# Nanobody variants against a carboxymuconolactone decarboxylase family protein

The target is a carboxymuconolactone decarboxylase family protein from Senegalimassilia.

Target sequence: MAGHAFRLPGHRRVPRHAARCAKLRQRELVTFCYIAAQGGCDAQAKAHVAANLSVGNTKELLVAAVSSDLPFIGYPRTLNALAAIEDASK

Starting nanobody, numbered sequentially along the chain: QVQLVESGGGLVQAGGSLRLSCAASGSGASGLTYGWYRQAPGKQRDFLAVITVSGLAAYADSVKGRFTISRDNAKNTAYLQMNSLKVEDTAVYYCAASTRSDPYNPYWGQGTQVTVSS

This is the structural model for those sequences.
Amino acid sequence: MAGHAFRLPGHRRVPRHAARCAKLRQRELVTFCYIAAQGGCDAQAKAHVAANLSVGNTKELLVAAVSSDLPFIGYPRTLNALAAIEDASK
Amino acid sequence: QVQLVESGGGLVQAGGSLRLSCAASGSGASGLTYGWYRQAPGKQRDFLAVITVSGLAAYADSVKGRFTISRDNAKNTAYLQMNSLKVEDTAVYYCAASTRSDPYNPYWGQGTQVTVSS
Repeated sequence: MAGHAFRLPGHRRVPRHAARCAKLRQRELVTFCYIAAQGGCDAQAKAHVAANLSVGNTKELLVAAVSSDLPFIGYPRTLNALAAIEDASK
Repeated sequence: QVQLVESGGGLVQAGGSLRLSCAASGSGASGLTYGWYRQAPGKQRDFLAVITVSGLAAYADSVKGRFTISRDNAKNTAYLQMNSLKVEDTAVYYCAASTRSDPYNPYWGQGTQVTVSS
């Protein structure tokens, strides 16, 4: 499922702190995408949106990730994922 | 029971634009979420876009940047603005709608034909 997980650019000068933060952001994004694809886990999806926001991922990034999965996960799972993003961003 | 009626399909040249409408009527027609699908002959139905009640939208990569889903809650109507149309966009376009609480049982329209000629 995580075949569209975001890869960091090949930037050789990323500081150690920035590299760790990028790893956390990537891990949280992939986890949200996995939960969204499973479906039926609205509370978990909302919690993982909050986790994504706390590590510096944006609402726009989460919507883009859901959009990339859209043809594969279908209408109900996409709707539930967007609803989770809305609820957690309030 | 909700009924969905798509309109706005037709014949258009490549590079052109069309706006599809999906009008919801009947008991429960307010407060729906909407999605658009299309199906070309001999192919599986493709999910294209969805919009929540508050207006948050997501798009398949194949149409992102060219298609825009929107809604008019006062009219219980969703729209699909299709720009920069390609021959590959030729299909029957279907509207789906559901309540937030029951997304697995959407209502479907009968579809509207879009034909893009080169």

All structures and binding effects here were computed rather than measured, and may be mistaken.

## The CDR3 loop

The first mutation was P to I at position 103, where the binder's proline rested against target P76. Predicted affinity decreased. The variant could not be placed reliably, but losing proline's rigid ring may have loosened the loop.

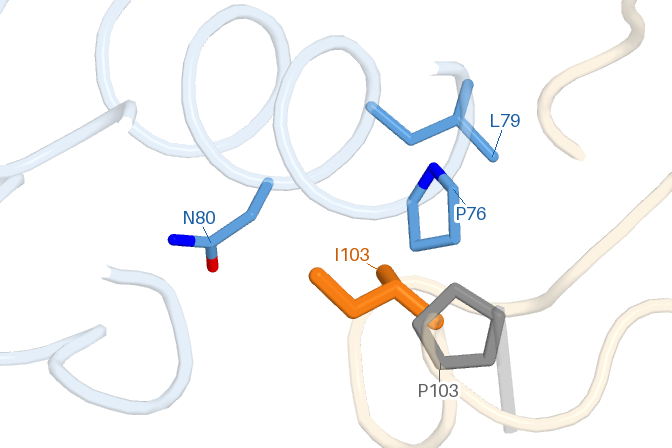
P to I at position 103 near target P76, L79 and N80, with the old side chain gray, the new one orange and target residues blue. Here and below, any dashes link polar atoms that lie close in one sampled model; the text counts only contacts that most of the models share.

S to D at position 98 replaced a serine that lay against target Y75 and hydrogen-bonded to it. This was a much poorer predicted binder, with no dependable placement. Aspartate probably pays heavily for bringing a charge into close quarters with an aromatic ring.

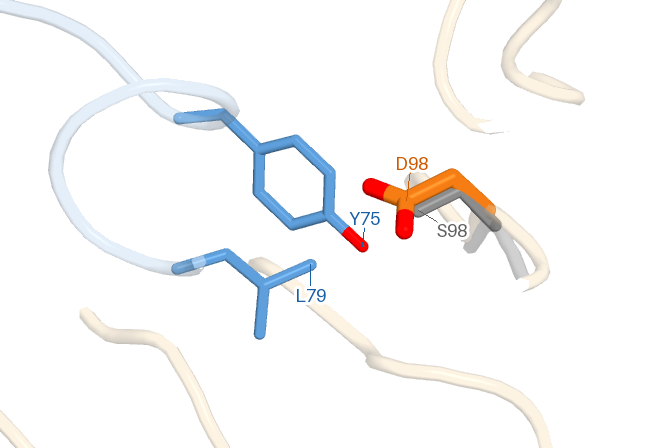
S to D at position 98, overlaid on the earlier design's pose, with target Y75 and L79.

R to F at position 100 changed an arginine that touched target A83 and formed a salt bridge with target D87. The predicted loss was large, and the binding mode became uncertain. Phenylalanine cannot pair with a carboxylate, which suggests that the charge mattered.

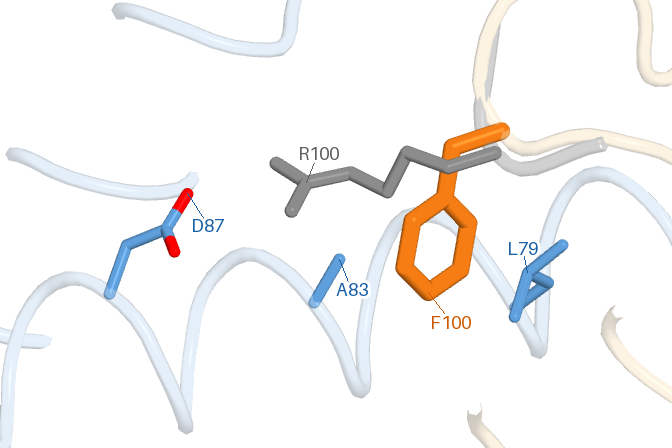
R to F at position 100, overlaid on the earlier design's pose, with target L79, A83 and D87.

Y to V at position 104 exchanged a ring that sat against target P76 for a short, branched side chain. Predicted affinity fell sharply. No trustworthy complex emerged, though aromatic faces stack well on proline and valine offers no equivalent. The starting design remained the incumbent, the best so far.

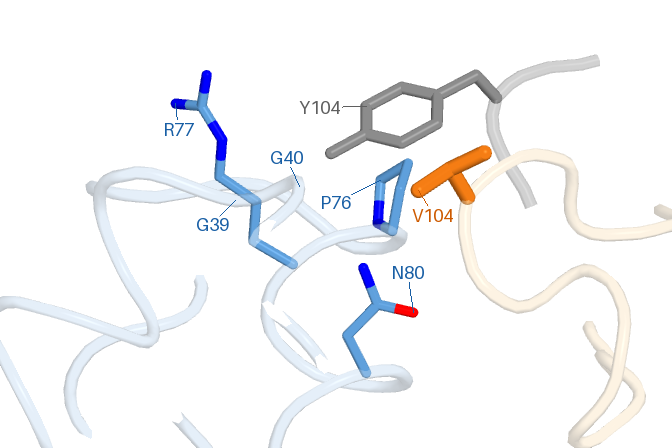
Y to V at position 104, with target G39, G40, P76, R77 and N80.

## CDR2 near target S67 and CDR1 near target Y75

Y to L at position 59 altered a residue that made a backbone hydrogen bond to target S67. Predicted affinity increased, and this variant became the incumbent. The leucine only grazed target S67 and L70, so its contacts did not explain the gain.

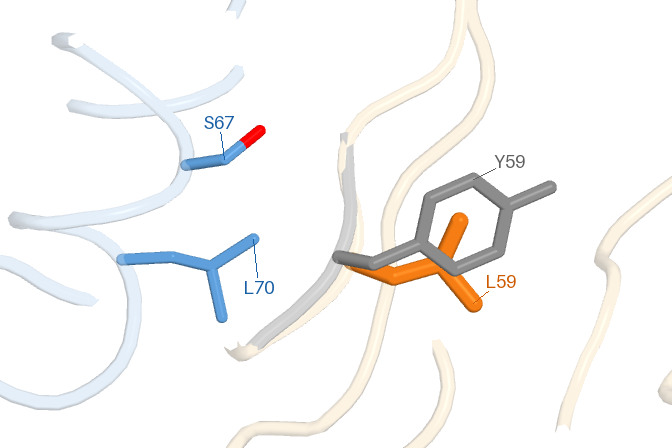
Y to L at position 59, with target S67 and L70.

T to K at position 33 replaced a threonine that touched target L79 and hydrogen-bonded to target Y75 through both backbone and side chain. The mutation was expected to hurt and was dropped. Lysine still reached L79 but no longer bonded to Y75, and binder R100 lost touch with target A83. A positive charge may fit poorly beside Y75 and L79, and the loss of all hydrogen bonding at this position could have added to the cost.

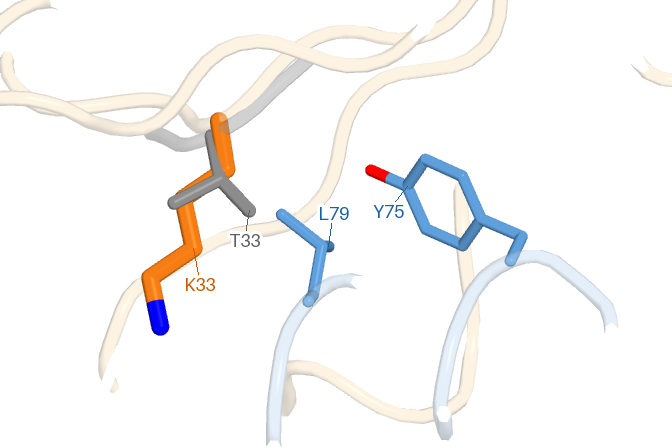
T to K at position 33, with target Y75 and L79.

## CDR3 against target P76

Y to L at position 104 was made on the incumbent carrying L59, where the tyrosine still leaned on target P76. The result was a large predicted loss, without a reliable bound arrangement. Leucine is longer than valine but also lacks a flat face, so hydrophobicity alone seemed insufficient.

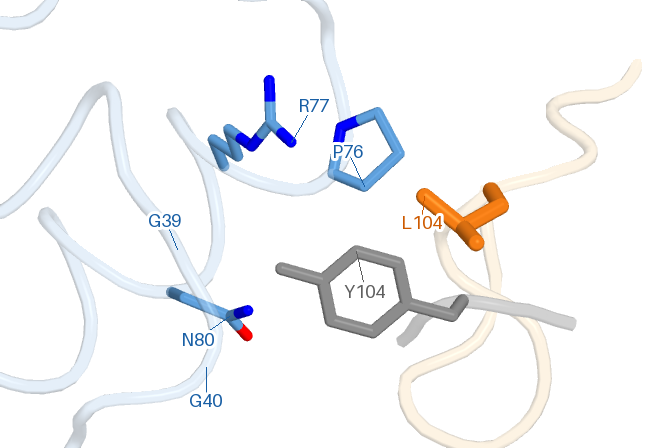
Y to L at position 104, with target G39, G40, P76, R77 and N80.

Y to V at position 104 was then repeated in this background, replacing the same ring against target P76. Once more it was a far poorer predicted binder, and its placement was unresolved. L59 apparently could not compensate for the missing ring.

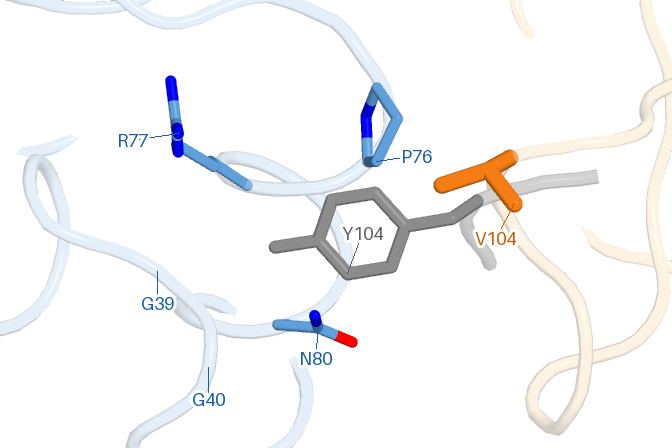
Y to V at position 104 in the L59 background, with target G39, G40, P76, R77 and N80.

Y to F at position 104 removed only the hydroxyl from the side chain touching target P76. Predicted affinity decreased, though less than with leucine or valine, and Y104 stayed. Phenylalanine preserved the P76 contact, supporting a role for the ring. The hydroxyl seemed to contribute too, although no modelled hydrogen bond to the target accounted for that.

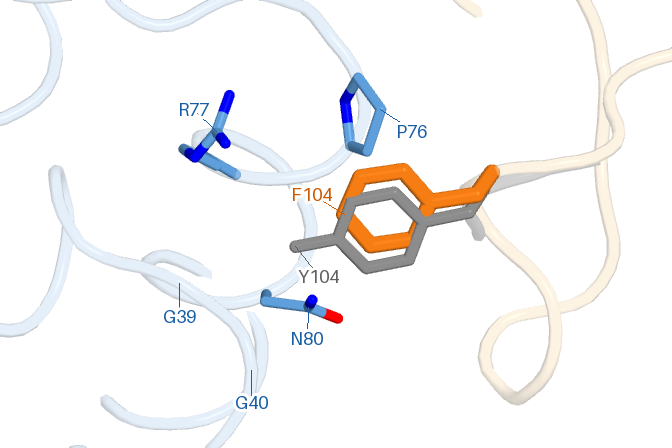
Y to F at position 104, with target G39, G40, P76, R77 and N80.

## CDR2 against the target helices

L to Y at position 56 changed a leucine nestled among target K59, V63, L82, I85 and E86. This was expected to hurt badly. The model found no convincing fit, perhaps because a long, rigid ring could not occupy a hollow that suited leucine.

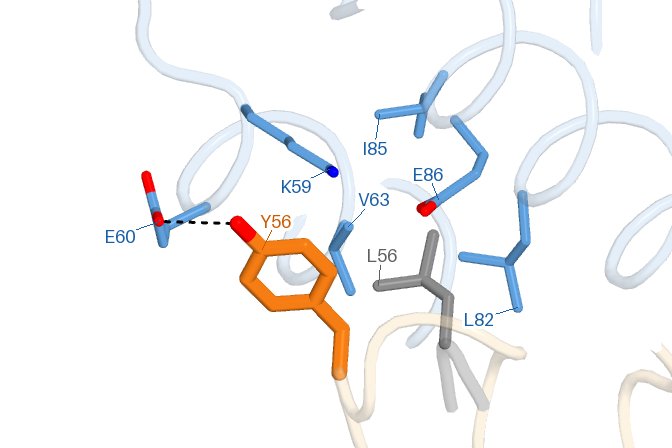
L to Y at position 56, with target K59, E60, V63, L82, I85 and E86.

T to S at position 52 took a methyl group from a residue that contacted target L82 and E86 and hydrogen-bonded to the latter. A predicted loss followed. Serine kept the hydrogen bond but gave up the packing, and a new contact between binder D61 and target S68 did not make up the difference. Threonine probably suited this mixed surface by offering both a hydroxyl and a nonpolar group.

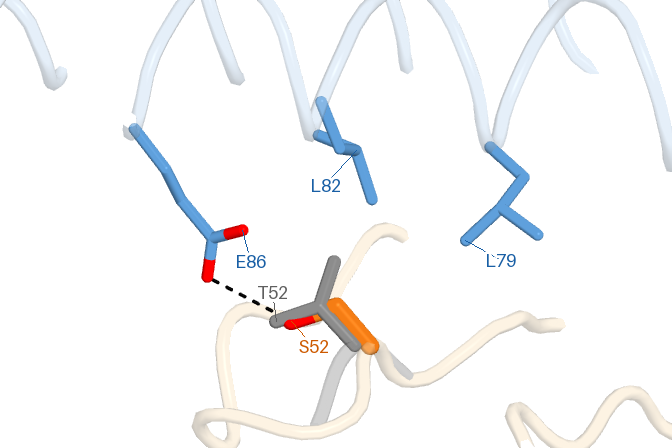
T to S at position 52, with target L79, L82 and E86.

A to V at position 58 enlarged a side chain that sat against target S67 and L82. Predicted affinity dropped steeply, and the complex could not be modelled with confidence. There was probably too little room for valine's branches. The L59 design remained the incumbent.

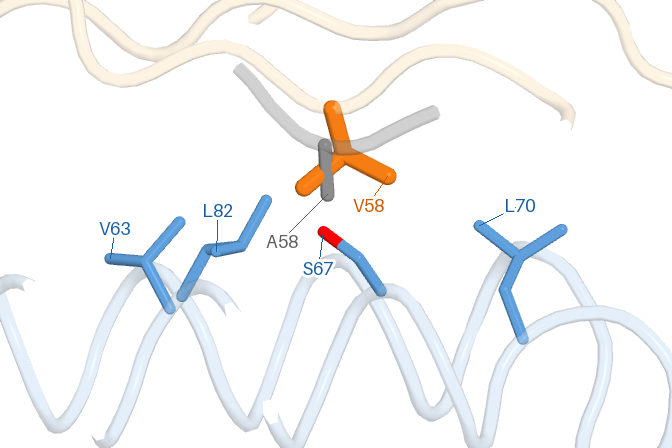
A to V at position 58, with target V63, S67, L70 and L82.

## The pocket around target Y75

G to S at position 35 added a side chain where the binder had only brushed target Y75. The variant was a poorer predicted binder and was set aside. Serine pressed against Y75, as binder T33 now did, but T33 lost its hydrogen bonds to that residue and binder Y37 lost its packing against it. The added bulk likely nudged the target's ring out of a better position.

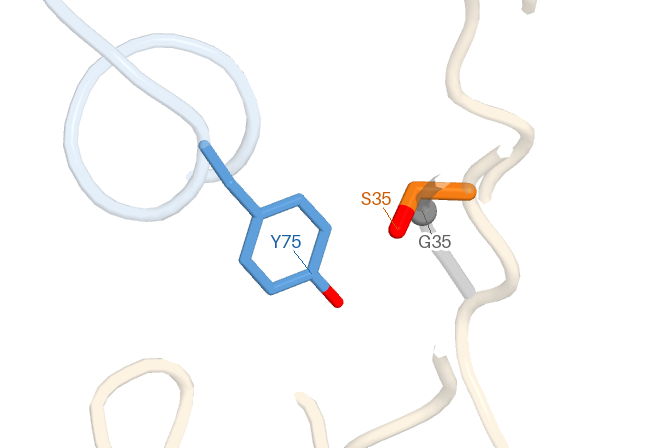
G to S at position 35, with target Y75.

A to V at position 97 changed another small residue in marginal contact with target Y75. The predicted loss was large, so the alanine was kept. With no credible structure of the complex, the cause was unclear, though valine may have crowded the pocket or disturbed the base of CDR3.

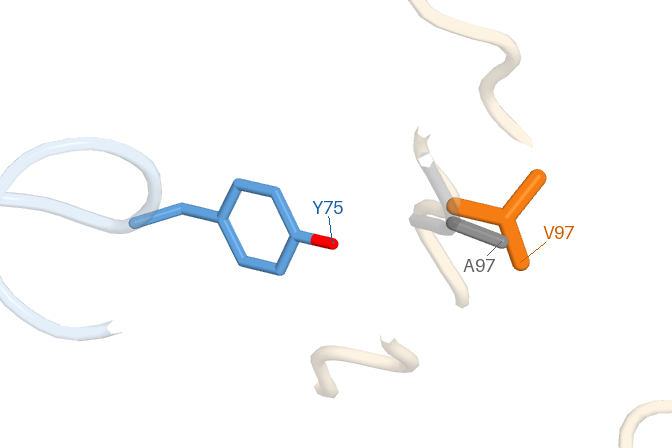
A to V at position 97, overlaid on the earlier design's pose, with target Y75.

V to A at position 50 shortened a CDR2 side chain that lay against target Y75, T78 and L79. This was expected to help, and the design with A50 and L59 became the incumbent. Alanine made only light contact with target L70, T78, L79 and L82, and the smaller residue may have let the surfaces settle together with less strain. Binder R100 lost its contact with target A83 here too, suggesting that this contact was dispensable.

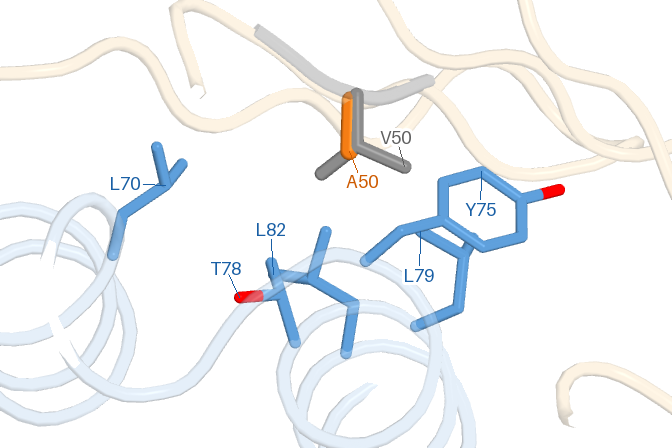
V to A at position 50, with target L70, Y75, T78, L79 and L82.

T to Q at position 33 revisited the threonine that touched target L79 and bonded to target Y75 through backbone and side chain. Predicted affinity increased, and the mutation was kept. Glutamine retained the L79 contact and the backbone bond, but not the side-chain bond. Unlike lysine, it was neutral and preserved that backbone link, which may explain why it was tolerated. The contacts did not show why it surpassed threonine.

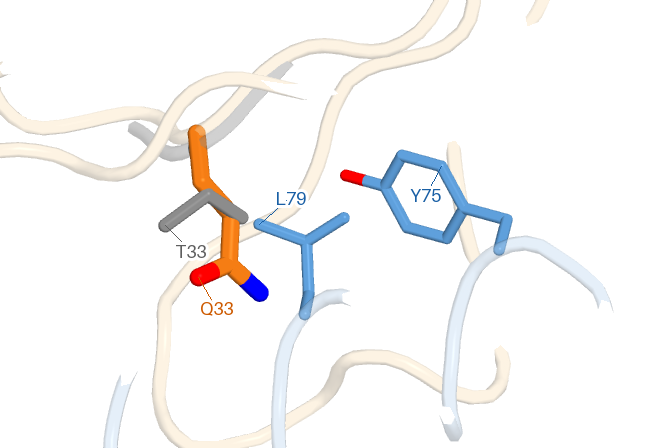
T to Q at position 33, with target Y75 and L79.

## What the target wants

The best design combined Q33, A50 and L59. It was a far better predicted binder than the start, with a confidently modelled interface.

Final sequence: QVQLVESGGGLVQAGGSLRLSCAASGSGASGLQYGWYRQAPGKQRDFLAAITVSGLAALADSVKGRFTISRDNAKNTAYLQMNSLKVEDTAVYYCAASTRSDPYNPYWGQGTQVTVSS

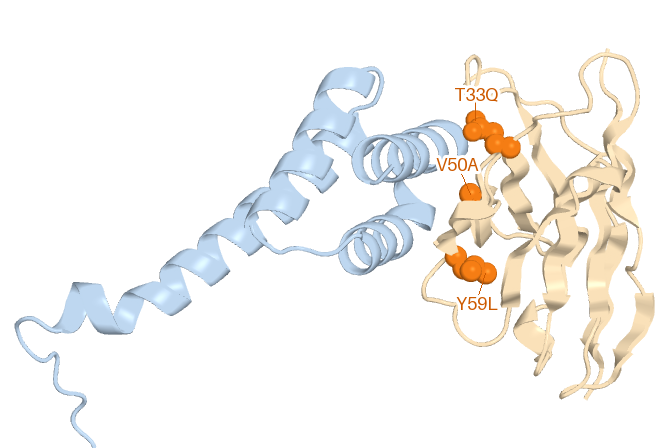
The final complex, with the target pale blue, the binder pale orange and side chains that differ from the start as orange spheres.

The predictions favored a close, uncrowded fit around target Y75. In the final model, binder Q33, Y37 and S98 hydrogen-bonded to it, while F47, A96 and P106 helped enclose it. Small residues were preferred at binder positions 35, 50 and 97, and neutral ones at 33 and 98. Target P76 was best met by binder P103 and an aromatic ring at 104, preferably tyrosine.

Along the helices, the predictions favored leucine at binder position 56 and alanine at 58, both against target L82. Leucine was preferred to tyrosine at 59, where the backbone bond to target S67 was present in the final model. The target's acidic residues were paired with polar partners: E86 with the hydroxyls of binder T52 and S54, and D87 with binder R100.

The predictions argued against adding bulk at binder positions 35, 56, 58 or 97, placing charge beside target Y75, trimming T52, or giving up the proline at 103, the ring at 104 or the salt bridge at 100.